# Designing a minibinder against a ribosomal-protein-alanine N-acetyltransferase

The target is the ribosomal-protein-alanine N-acetyltransferase from Acidobacteriaceae.

Target sequence: MFRIRRIEREDLDQLFALDKRCFRPGIAYSKSELAYFLNHSRSLTYAAVDASESILGFAIAESKLEQGRRIGHIVTIDVDPSLRRQGIGQRLMQEMIEGLRAQRAVAIRLEVAVDNLEAQSFYRKLGFTPTGRIPDFYMGTLDALTMECSLESAPDSFS

Starting binder sequence: GELKVYYSGEVPGEEIYVFEGYIKDKHIEELHEIARKYLGEKANNFTLSLSGGESLFRLFVAKEDVSQELLDALRELVNR

Co-folded model of the target and the binder:
């Protein structure tokens, strides 16, 4: 059983440790990078926690204006490798989408390593589509696939 | 383009500054080379994201590692 809450500064060491379990060196974030996002006013930060307050997964996004349009950017979504396929990632993304909509973001963008097929499949199931490829994005040697999900809906037939 | 430098805050034992700018995708490999040249073991302490058809980078630099040479290299890169 898990619940979603906002990340707190006291979580930093757990976040750093979990991120290193999820990503290889050169992709995993440093503690200073994670601290930056925790202190940034436009960052959306959520943790999935168990009854002991152990962090099972977390997600970080930020939003920024691009030519008058607010665009969300997924910094990371991490789920403990031993706990995957239990709906944690989907629940974190749902909270993130709700948070970004509340900030009036019109789209969500992300980058993912071209060889991270599991993450790519996860994003496609959530409605992200590929938009491009950036050479040497990771470590100066590994390409990123870029993906986007629109938060703009057709006119709402249910009010 | 413009290179912005601003204080990010403190992590245990370090004051961190962010060097932020926009670069064209074709310059990403060189950004990694600059980071390795001036920051050594800390060279991967940055983020990249797609923004407006370019890549936004944020390089996180401890106060003691800030140098004019790093600043000049990054400023030149963002102005290409």
């Amino acid at each position: 059983m898990f619940r979603i809450r906002r990340i707190e500064r006291e979580d930093l060491d757990q976040l750093f440790a979990l991120d290193k379990r999820c990503f290889r060196p050169g992709i995993a974030y440093s503690k200073s990078e994670l601290a930056y996002f925790l202190n940034h006013s436009r960052s959306l930060t959520y943790a999935a926690v168990d009854a002991s307050e152990s962090i099972l997964g977390f997600a970080i996004a930020e939003s920024k204006l691009e030519q008058g349009r607010r665009i969300g950017h997924i910094v990371t979504i991490d789920v403990d490798p031993s706990l995957r396929r239990q709906g944690i990632g989907q629940r974190l993304m749902q909270e993130m989408i709700e948070g970004l909509r509340a900030q009036r973001a019109v789209a969500i963008r992300l980058e993912v390593a071209v060889d991270n097929l599991e993450a790519q499949s996860f994003y496609r199931k959530l409605g992200f589509t590929p938009t491009g490829r950036i050479p040497d994005f990771y470590m100066g040697t590994l390409d990123a696939l870029t993906m986007e999900c629109s938060l703009e809906s057709a006119p709402d037939s249910f009010s | 383009g413009e290179l912005k430098v601003y204080y990010s805050g403190e992590v245990p034992g370090e004051e961190i500054y962010v060097f932020e700018g926009y670069i064209k995708d074709k310059h990403i490999e060189e950004l990694h080379e600059i980071a390795r040249k001036y920051l050594g073991e800390k060279a991967n302490n940055f983020t990249l994201s797609l923004s407006g058809g370019e890549s936004l980078f944020r390089l996180f630099v401890a106060k003691e590692d800030v140098s004019q040479e790093l600043l000049d290299a990054l400023r030149e890169l963002v102005n290409r």

All structures and effects on binding here are computed rather than measured, so they may be mistaken.

## S to M at position 49 and R to Y at position 58

What happens when two binder strands change together, with S to M at position 49 and R to Y at position 58? The pair is predicted to be tolerated, with no clear gain, so the starting sequence remains the working design.

The binder shifts, and M49 lies against target I134 and T146, whereas S49 met target H73. Y58 still rests on target Y36 but loses the hydrogen bond to it, and the salt bridge to target E62 becomes a hydrogen bond. Gains and losses may cancel.

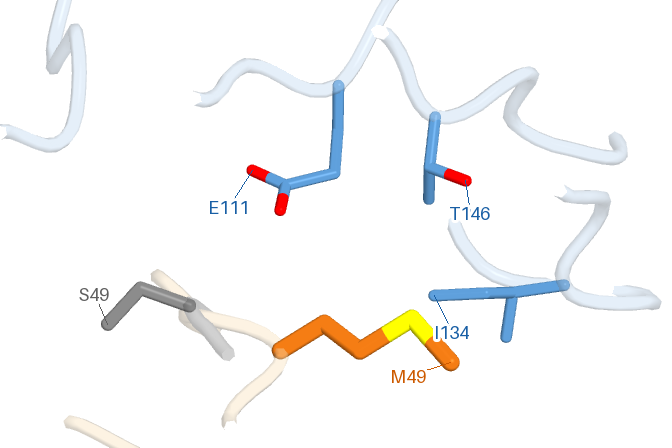
S to M at position 49 near target E111, I134 and T146, with the old binder laid onto the new pose, the old side chain gray, the new one orange and target residues blue. Throughout, dashed lines are the polar contacts of just the one model drawn; the text goes by what most predictions agree on, which may be fewer bonds.

## I to L at position 16

Does moving a side-chain branch, I to L at strand position 16, matter? Predicted binding is about the same, and I16 stays. Leucine keeps the contact with target S32 and also reaches target E33, while binder Y6 loses touch with target Y36. Either aliphatic shape seems to fit.

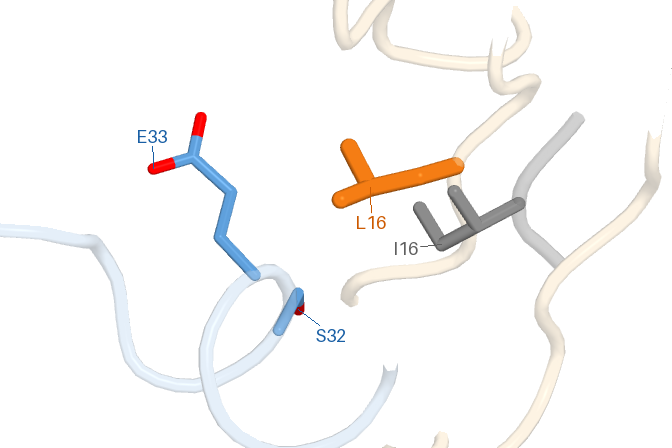
I to L at position 16, beside target S32 and E33.

## S to I at position 55

What does a larger, nonpolar strand residue do, as in S to I at position 55? This candidate is predicted to bind much more tightly and becomes the working design.

Serine only grazes target I134 and F137, whereas isoleucine settles against I134. Covering this hydrophobic patch is a plausible source of the gain, and a beta-branched residue also suits a strand. Elsewhere, binder E10 gains hydrogen bonds to target R9 and N39.

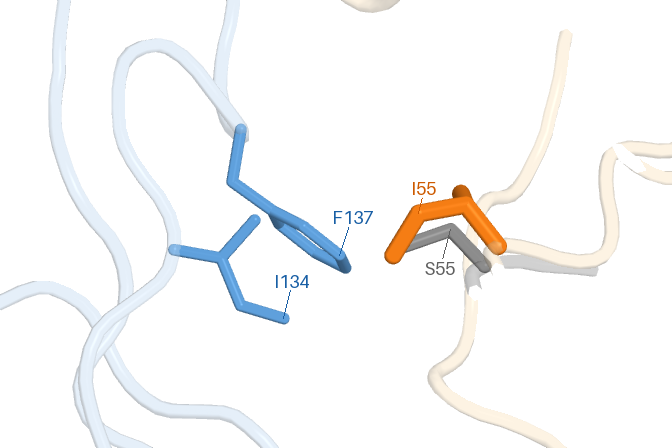
S to I at position 55, with target I134 and F137.

## G to H at position 52

How does a binder loop respond to G to H at position 52? The change is predicted to impair binding and is dropped.

Histidine keeps the backbone hydrogen bond to target E66 and adds packing against it, so the local contacts do not explain the decline. The loop may prefer backbone angles that glycine adopts most easily. Hydrogen bonds from binder E10 and E14 also disappear.

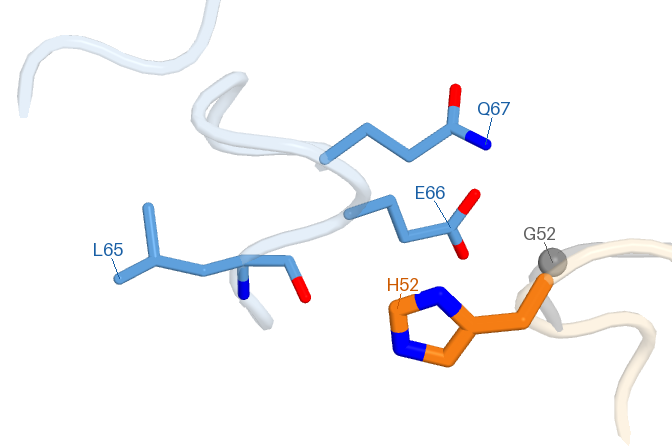
G to H at position 52, alongside target L65, E66 and Q67.

## R to H at position 58

What follows from R to H at strand position 58? The candidate is predicted to bind more weakly, so R58 stays.

Histidine preserves both packing and hydrogen bonding with target Y36, but it is shorter and mostly uncharged, and the salt bridge to target E62 is lost. The earlier tyrosine still reaches E62 in a tolerated pair, which suggests that some polar link to this carboxylate matters.

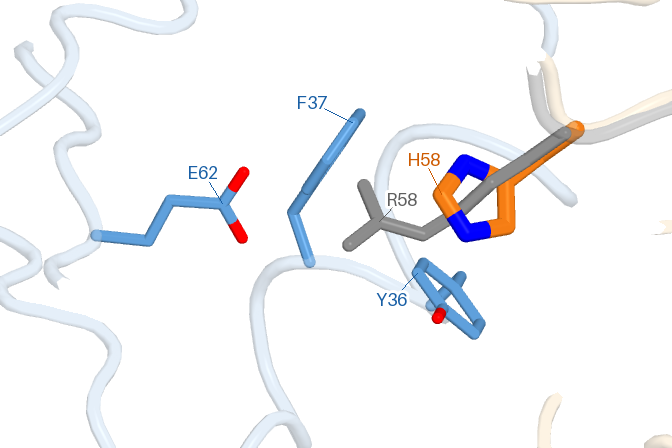
R to H at position 58, with target Y36, F37 and E62.

## R to Y at position 36 and F to L at position 60

What if the binder gains one ring and gives up another, through R to Y at helix position 36 and F to L at strand position 60? The combination is predicted to be severely damaging and is discarded.

Binder R36 only brushes target M139 in the working design, and its replacement finds no lasting partner. L60 keeps phenylalanine's contacts with target S32 and E33 but misses target Y36. Lost aromatic packing is a likely cause, although neither change is tested alone and binder E10 and E14 lose hydrogen bonds too.

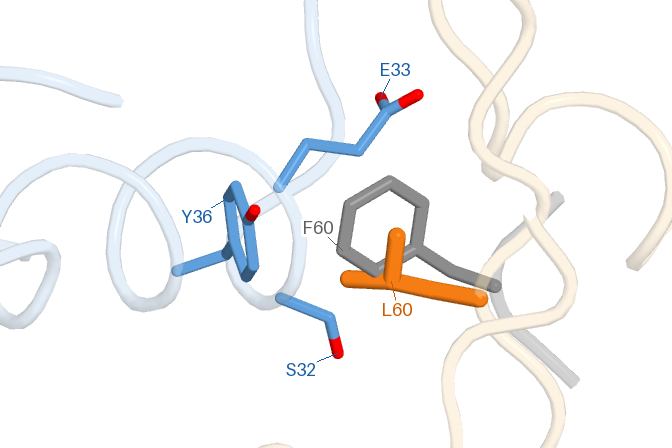
F to L at position 60, near target S32, E33 and Y36.

## P to E at position 12

How does a new charge in a loop fare, with P to E at position 12? It is predicted to improve binding and joins the working design.

Proline has no stable contact, while glutamate lies against K31 on a target helix and forms a salt bridge with it. That attraction apparently outweighs repulsion from nearby target D13. Binder V11 also gains packing on target K31 and S32, while binder E10 lets go of target R9 and N39.

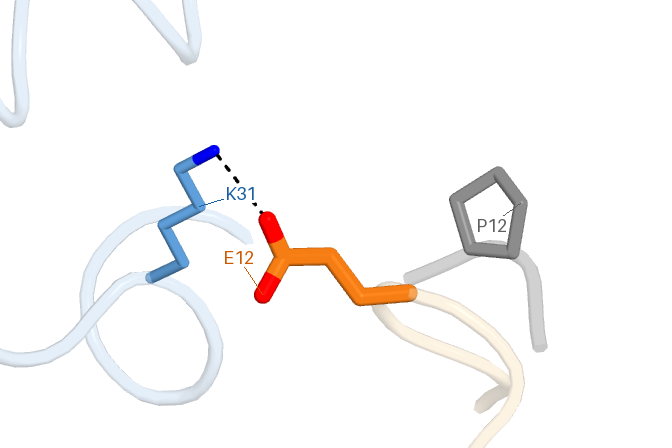
P to E at position 12 beside target K31, with the old binder laid onto the new pose.

## D to I at position 25 and E to K at position 29

What comes of replacing two acidic helix residues, D to I at position 25 and E to K at position 29? Together they are predicted to be advantageous, and both are carried forward.

Binder E29 sits close to the like charge of target D136. K29 instead packs against D136 and hydrogen bonds to the backbone of target G140. Position 25 only skims target I134 and P135, before and after. Relief of repulsion is a reasonable explanation, but the credit belongs to the pair.

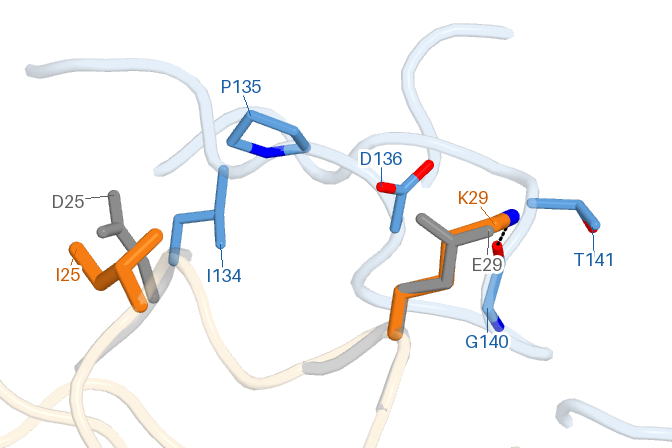
E to K at position 29 and D to I at position 25, with target I134, P135, D136, G140 and T141.

## Y to M at position 6 and S to Q at position 49

Where do two strand changes, Y to M at position 6 and S to Q at position 49, leave the design? Predicted binding is essentially level, and neither is kept.

M6 gives up tyrosine's hydrogen bond and packing with target Y36. Q49 stays against target H73 and adds a hydrogen bond to target E62. One change may offset the other, or both may matter little.

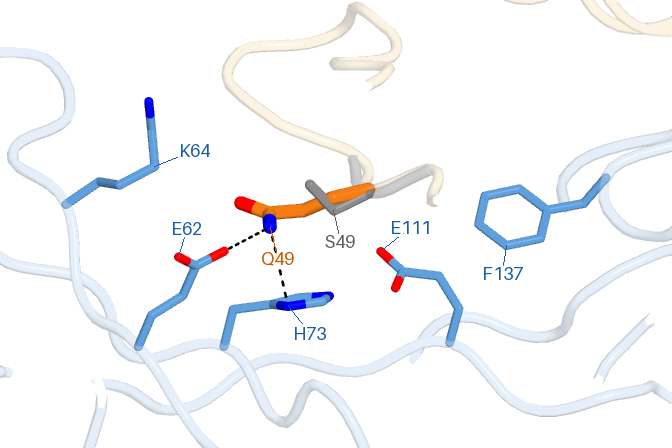
S to Q at position 49, among target E62, K64, H73, E111 and F137.

## F to N at position 46

What is the effect of a smaller, polar strand residue, F to N at position 46? It is predicted to be tolerated, though the working design keeps F46. The backbone hydrogen bond to target E33 gives way to glancing contacts with target G26, I27, Y29 and E33. The contacts do not explain why this costs so little.

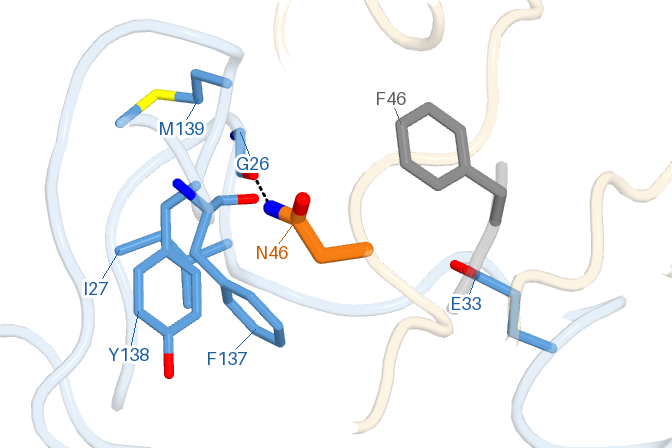
F to N at position 46 near target G26, I27, E33 and F137 to M139, with the old binder laid onto the new pose.

## H to T at position 32 and G to Y at position 52

How do H to T at helix position 32 and G to Y at loop position 52 act together? They are predicted to impair binding and are set aside.

Binder H32 hydrogen bonds to the backbone of target F137 and G140 and nestles against target M139 and G140. Threonine retains only the packing on G140. Y52 trades the backbone hydrogen bond to target E66 for a hydrogen bond and packing with target Q67. Either change could be responsible.

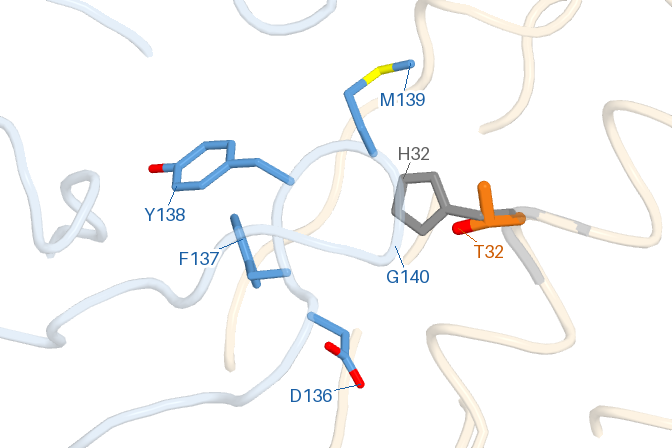
H to T at position 32, beside target D136 to G140.

## K to E at position 26 and N to H at position 44

Do K to E at helix position 26 and N to H at loop position 44 make a difference? The pair is predicted to be neutral and is not adopted. Position 26 has no persistent target contact with either charge. N44 rests on target G26, which histidine only grazes, so that contact seems to contribute little.

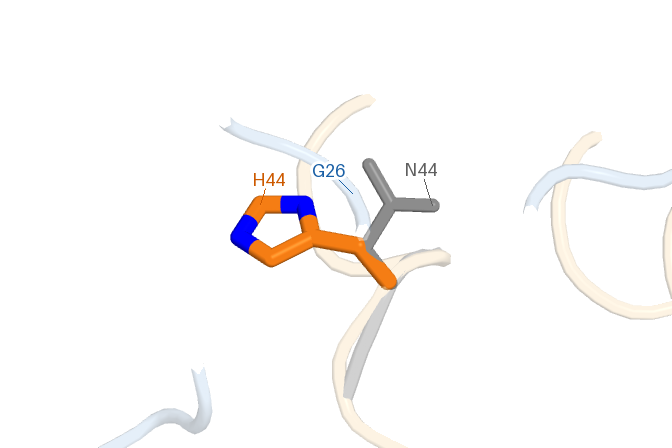
N to H at position 44, next to target G26.

## S to M at position 8

What about a longer strand side chain, S to M at position 8? The candidate is predicted to bind about as tightly, so S8 stays. Serine hardly reaches target Y36, while methionine lies against target S32 and Y36. However, binder I16 and V18 lose their contacts with those residues, so the packing may simply be redistributed.

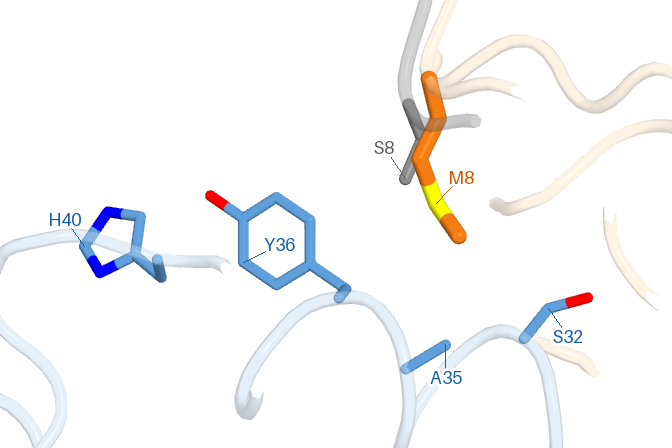
S to M at position 8, with target S32, A35, Y36 and H40.

## H to S at position 32

What does H to S at helix position 32 do on its own? It is predicted to be damaging, and histidine is retained.

Serine still hydrogen bonds to the backbone of target G140 but loses the bond to target F137 and the packing on target M139 and G140. Like threonine, it appears too short to engage this target loop as fully as histidine does.

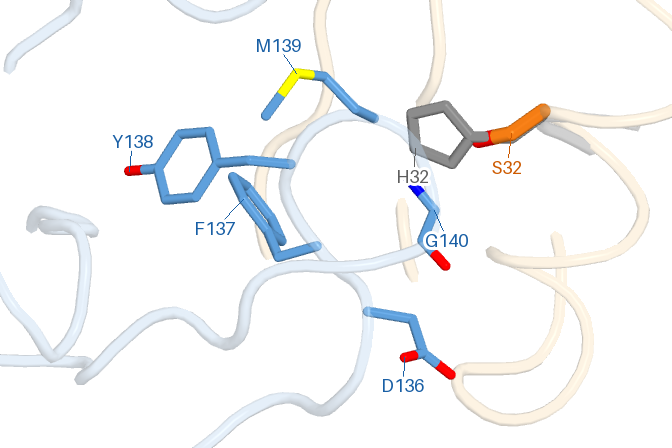
H to S at position 32, facing target D136 to G140.

## N to D at position 44

Does turning an amide into an acid, N to D at loop position 44, alter anything? Predicted binding hardly moves, and N44 remains. Both residues lie against target G26, and the new charge finds no partner. Along with the histidine candidate, this suggests a permissive position.

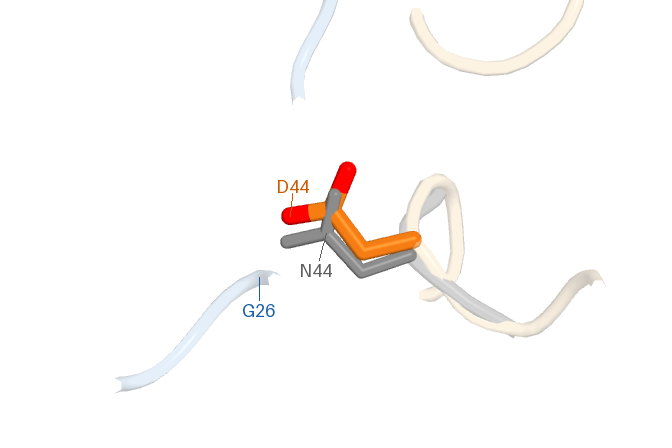
N to D at position 44, beside target G26.

## I to T at position 28

How does the binder helix take I to T at position 28? The change is predicted to be tolerated but is not carried forward. Isoleucine packs against target D136 and F137, whereas threonine only skims target I134 to F137. Binder L50 gains contact with target T146, which may compensate.

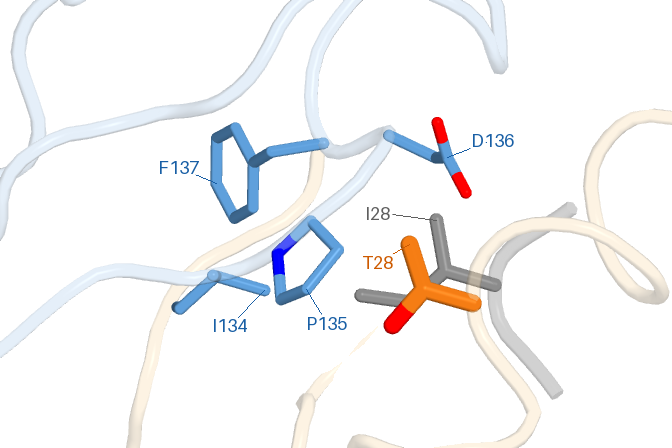
I to T at position 28, near target I134, P135, D136 and F137.

## E to D at position 12 and I to P at position 25

What results from E to D at loop position 12 with I to P at helix position 25? Binding is predicted to stay much the same, and the working design stands.

The shorter acid keeps the salt bridge to target K31 and remains near target D13. Proline loses only isoleucine's faint contacts with target I134 and P135. Charge seems to matter more than length at position 12, and I25 appears dispensable.

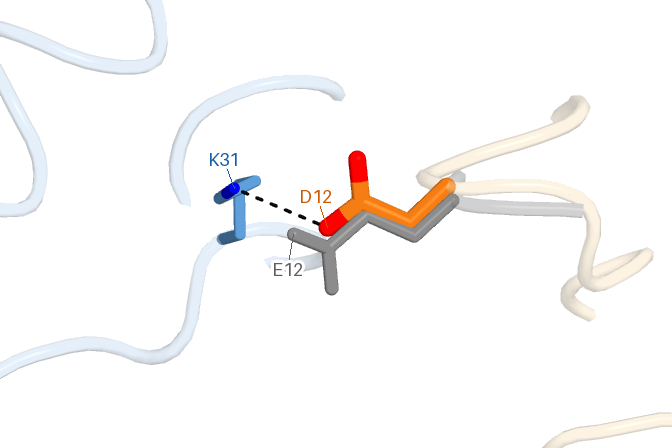
E to D at position 12, with target K31.

## G to S at position 9

What does adding a small side chain, G to S at strand position 9, bring? It is predicted to be neutral, and glycine stays. G9 has no regular target contact, and serine only brushes target A35 and N39, probably too lightly to matter.

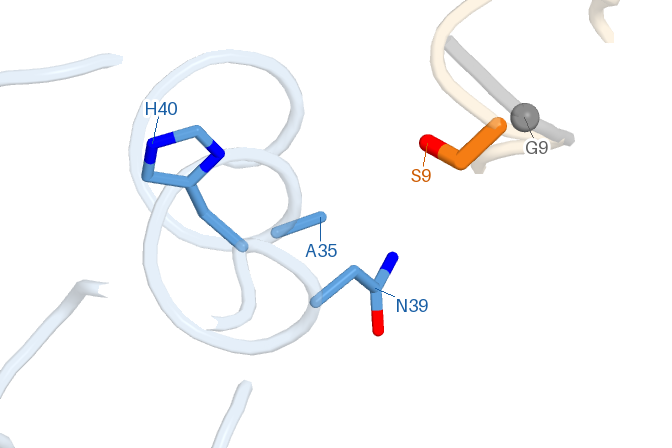
G to S at position 9, near target A35, N39 and H40.

## The design with changes at positions 12, 25, 29 and 55

The best design overall carries P to E at position 12, D to I at position 25, E to K at position 29 and S to I at position 55. It is predicted to bind much more tightly than the starting binder, and its interface is modelled with confidence.

Final binder sequence: GELKVYYSGEVEGEEIYVFEGYIKIKHIKELHEIARKYLGEKANNFTLSLSGGEILFRLFVAKEDVSQELLDALRELVNR

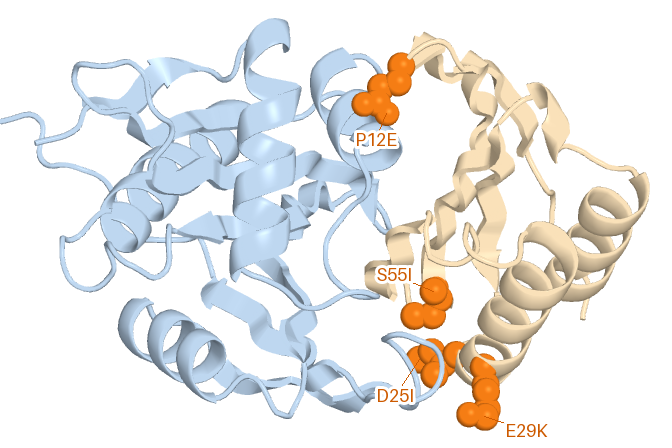
The whole final complex, with the target pale blue, the binder pale orange and the side chains that differ from the start as orange spheres.

What does this target want from a binder? The predictions favor a hydrophobic residue at binder position 55 against target I134 and F137, the change with the largest gain. Along the adjoining target loop, they favor histidine at binder position 32 for its backbone hydrogen bonds, and probably lysine over an acid at position 29, near target D136.

Elsewhere they favor an acid at binder position 12 for target K31, a long polar residue such as arginine at 58 for target E62, and probably an aromatic ring at 60 for target Y36. Binder residues 46 to 52 supply further packing and hydrogen bonds, with glycine preferred at 52.

The predictions argue against short side chains at binder position 32, bulky ones at 52, losing the link from 58 to target E62, and combining tyrosine at 36 with leucine at 60. Added contacts alone, as at binder positions 8 and 16, do not ensure tighter predicted binding.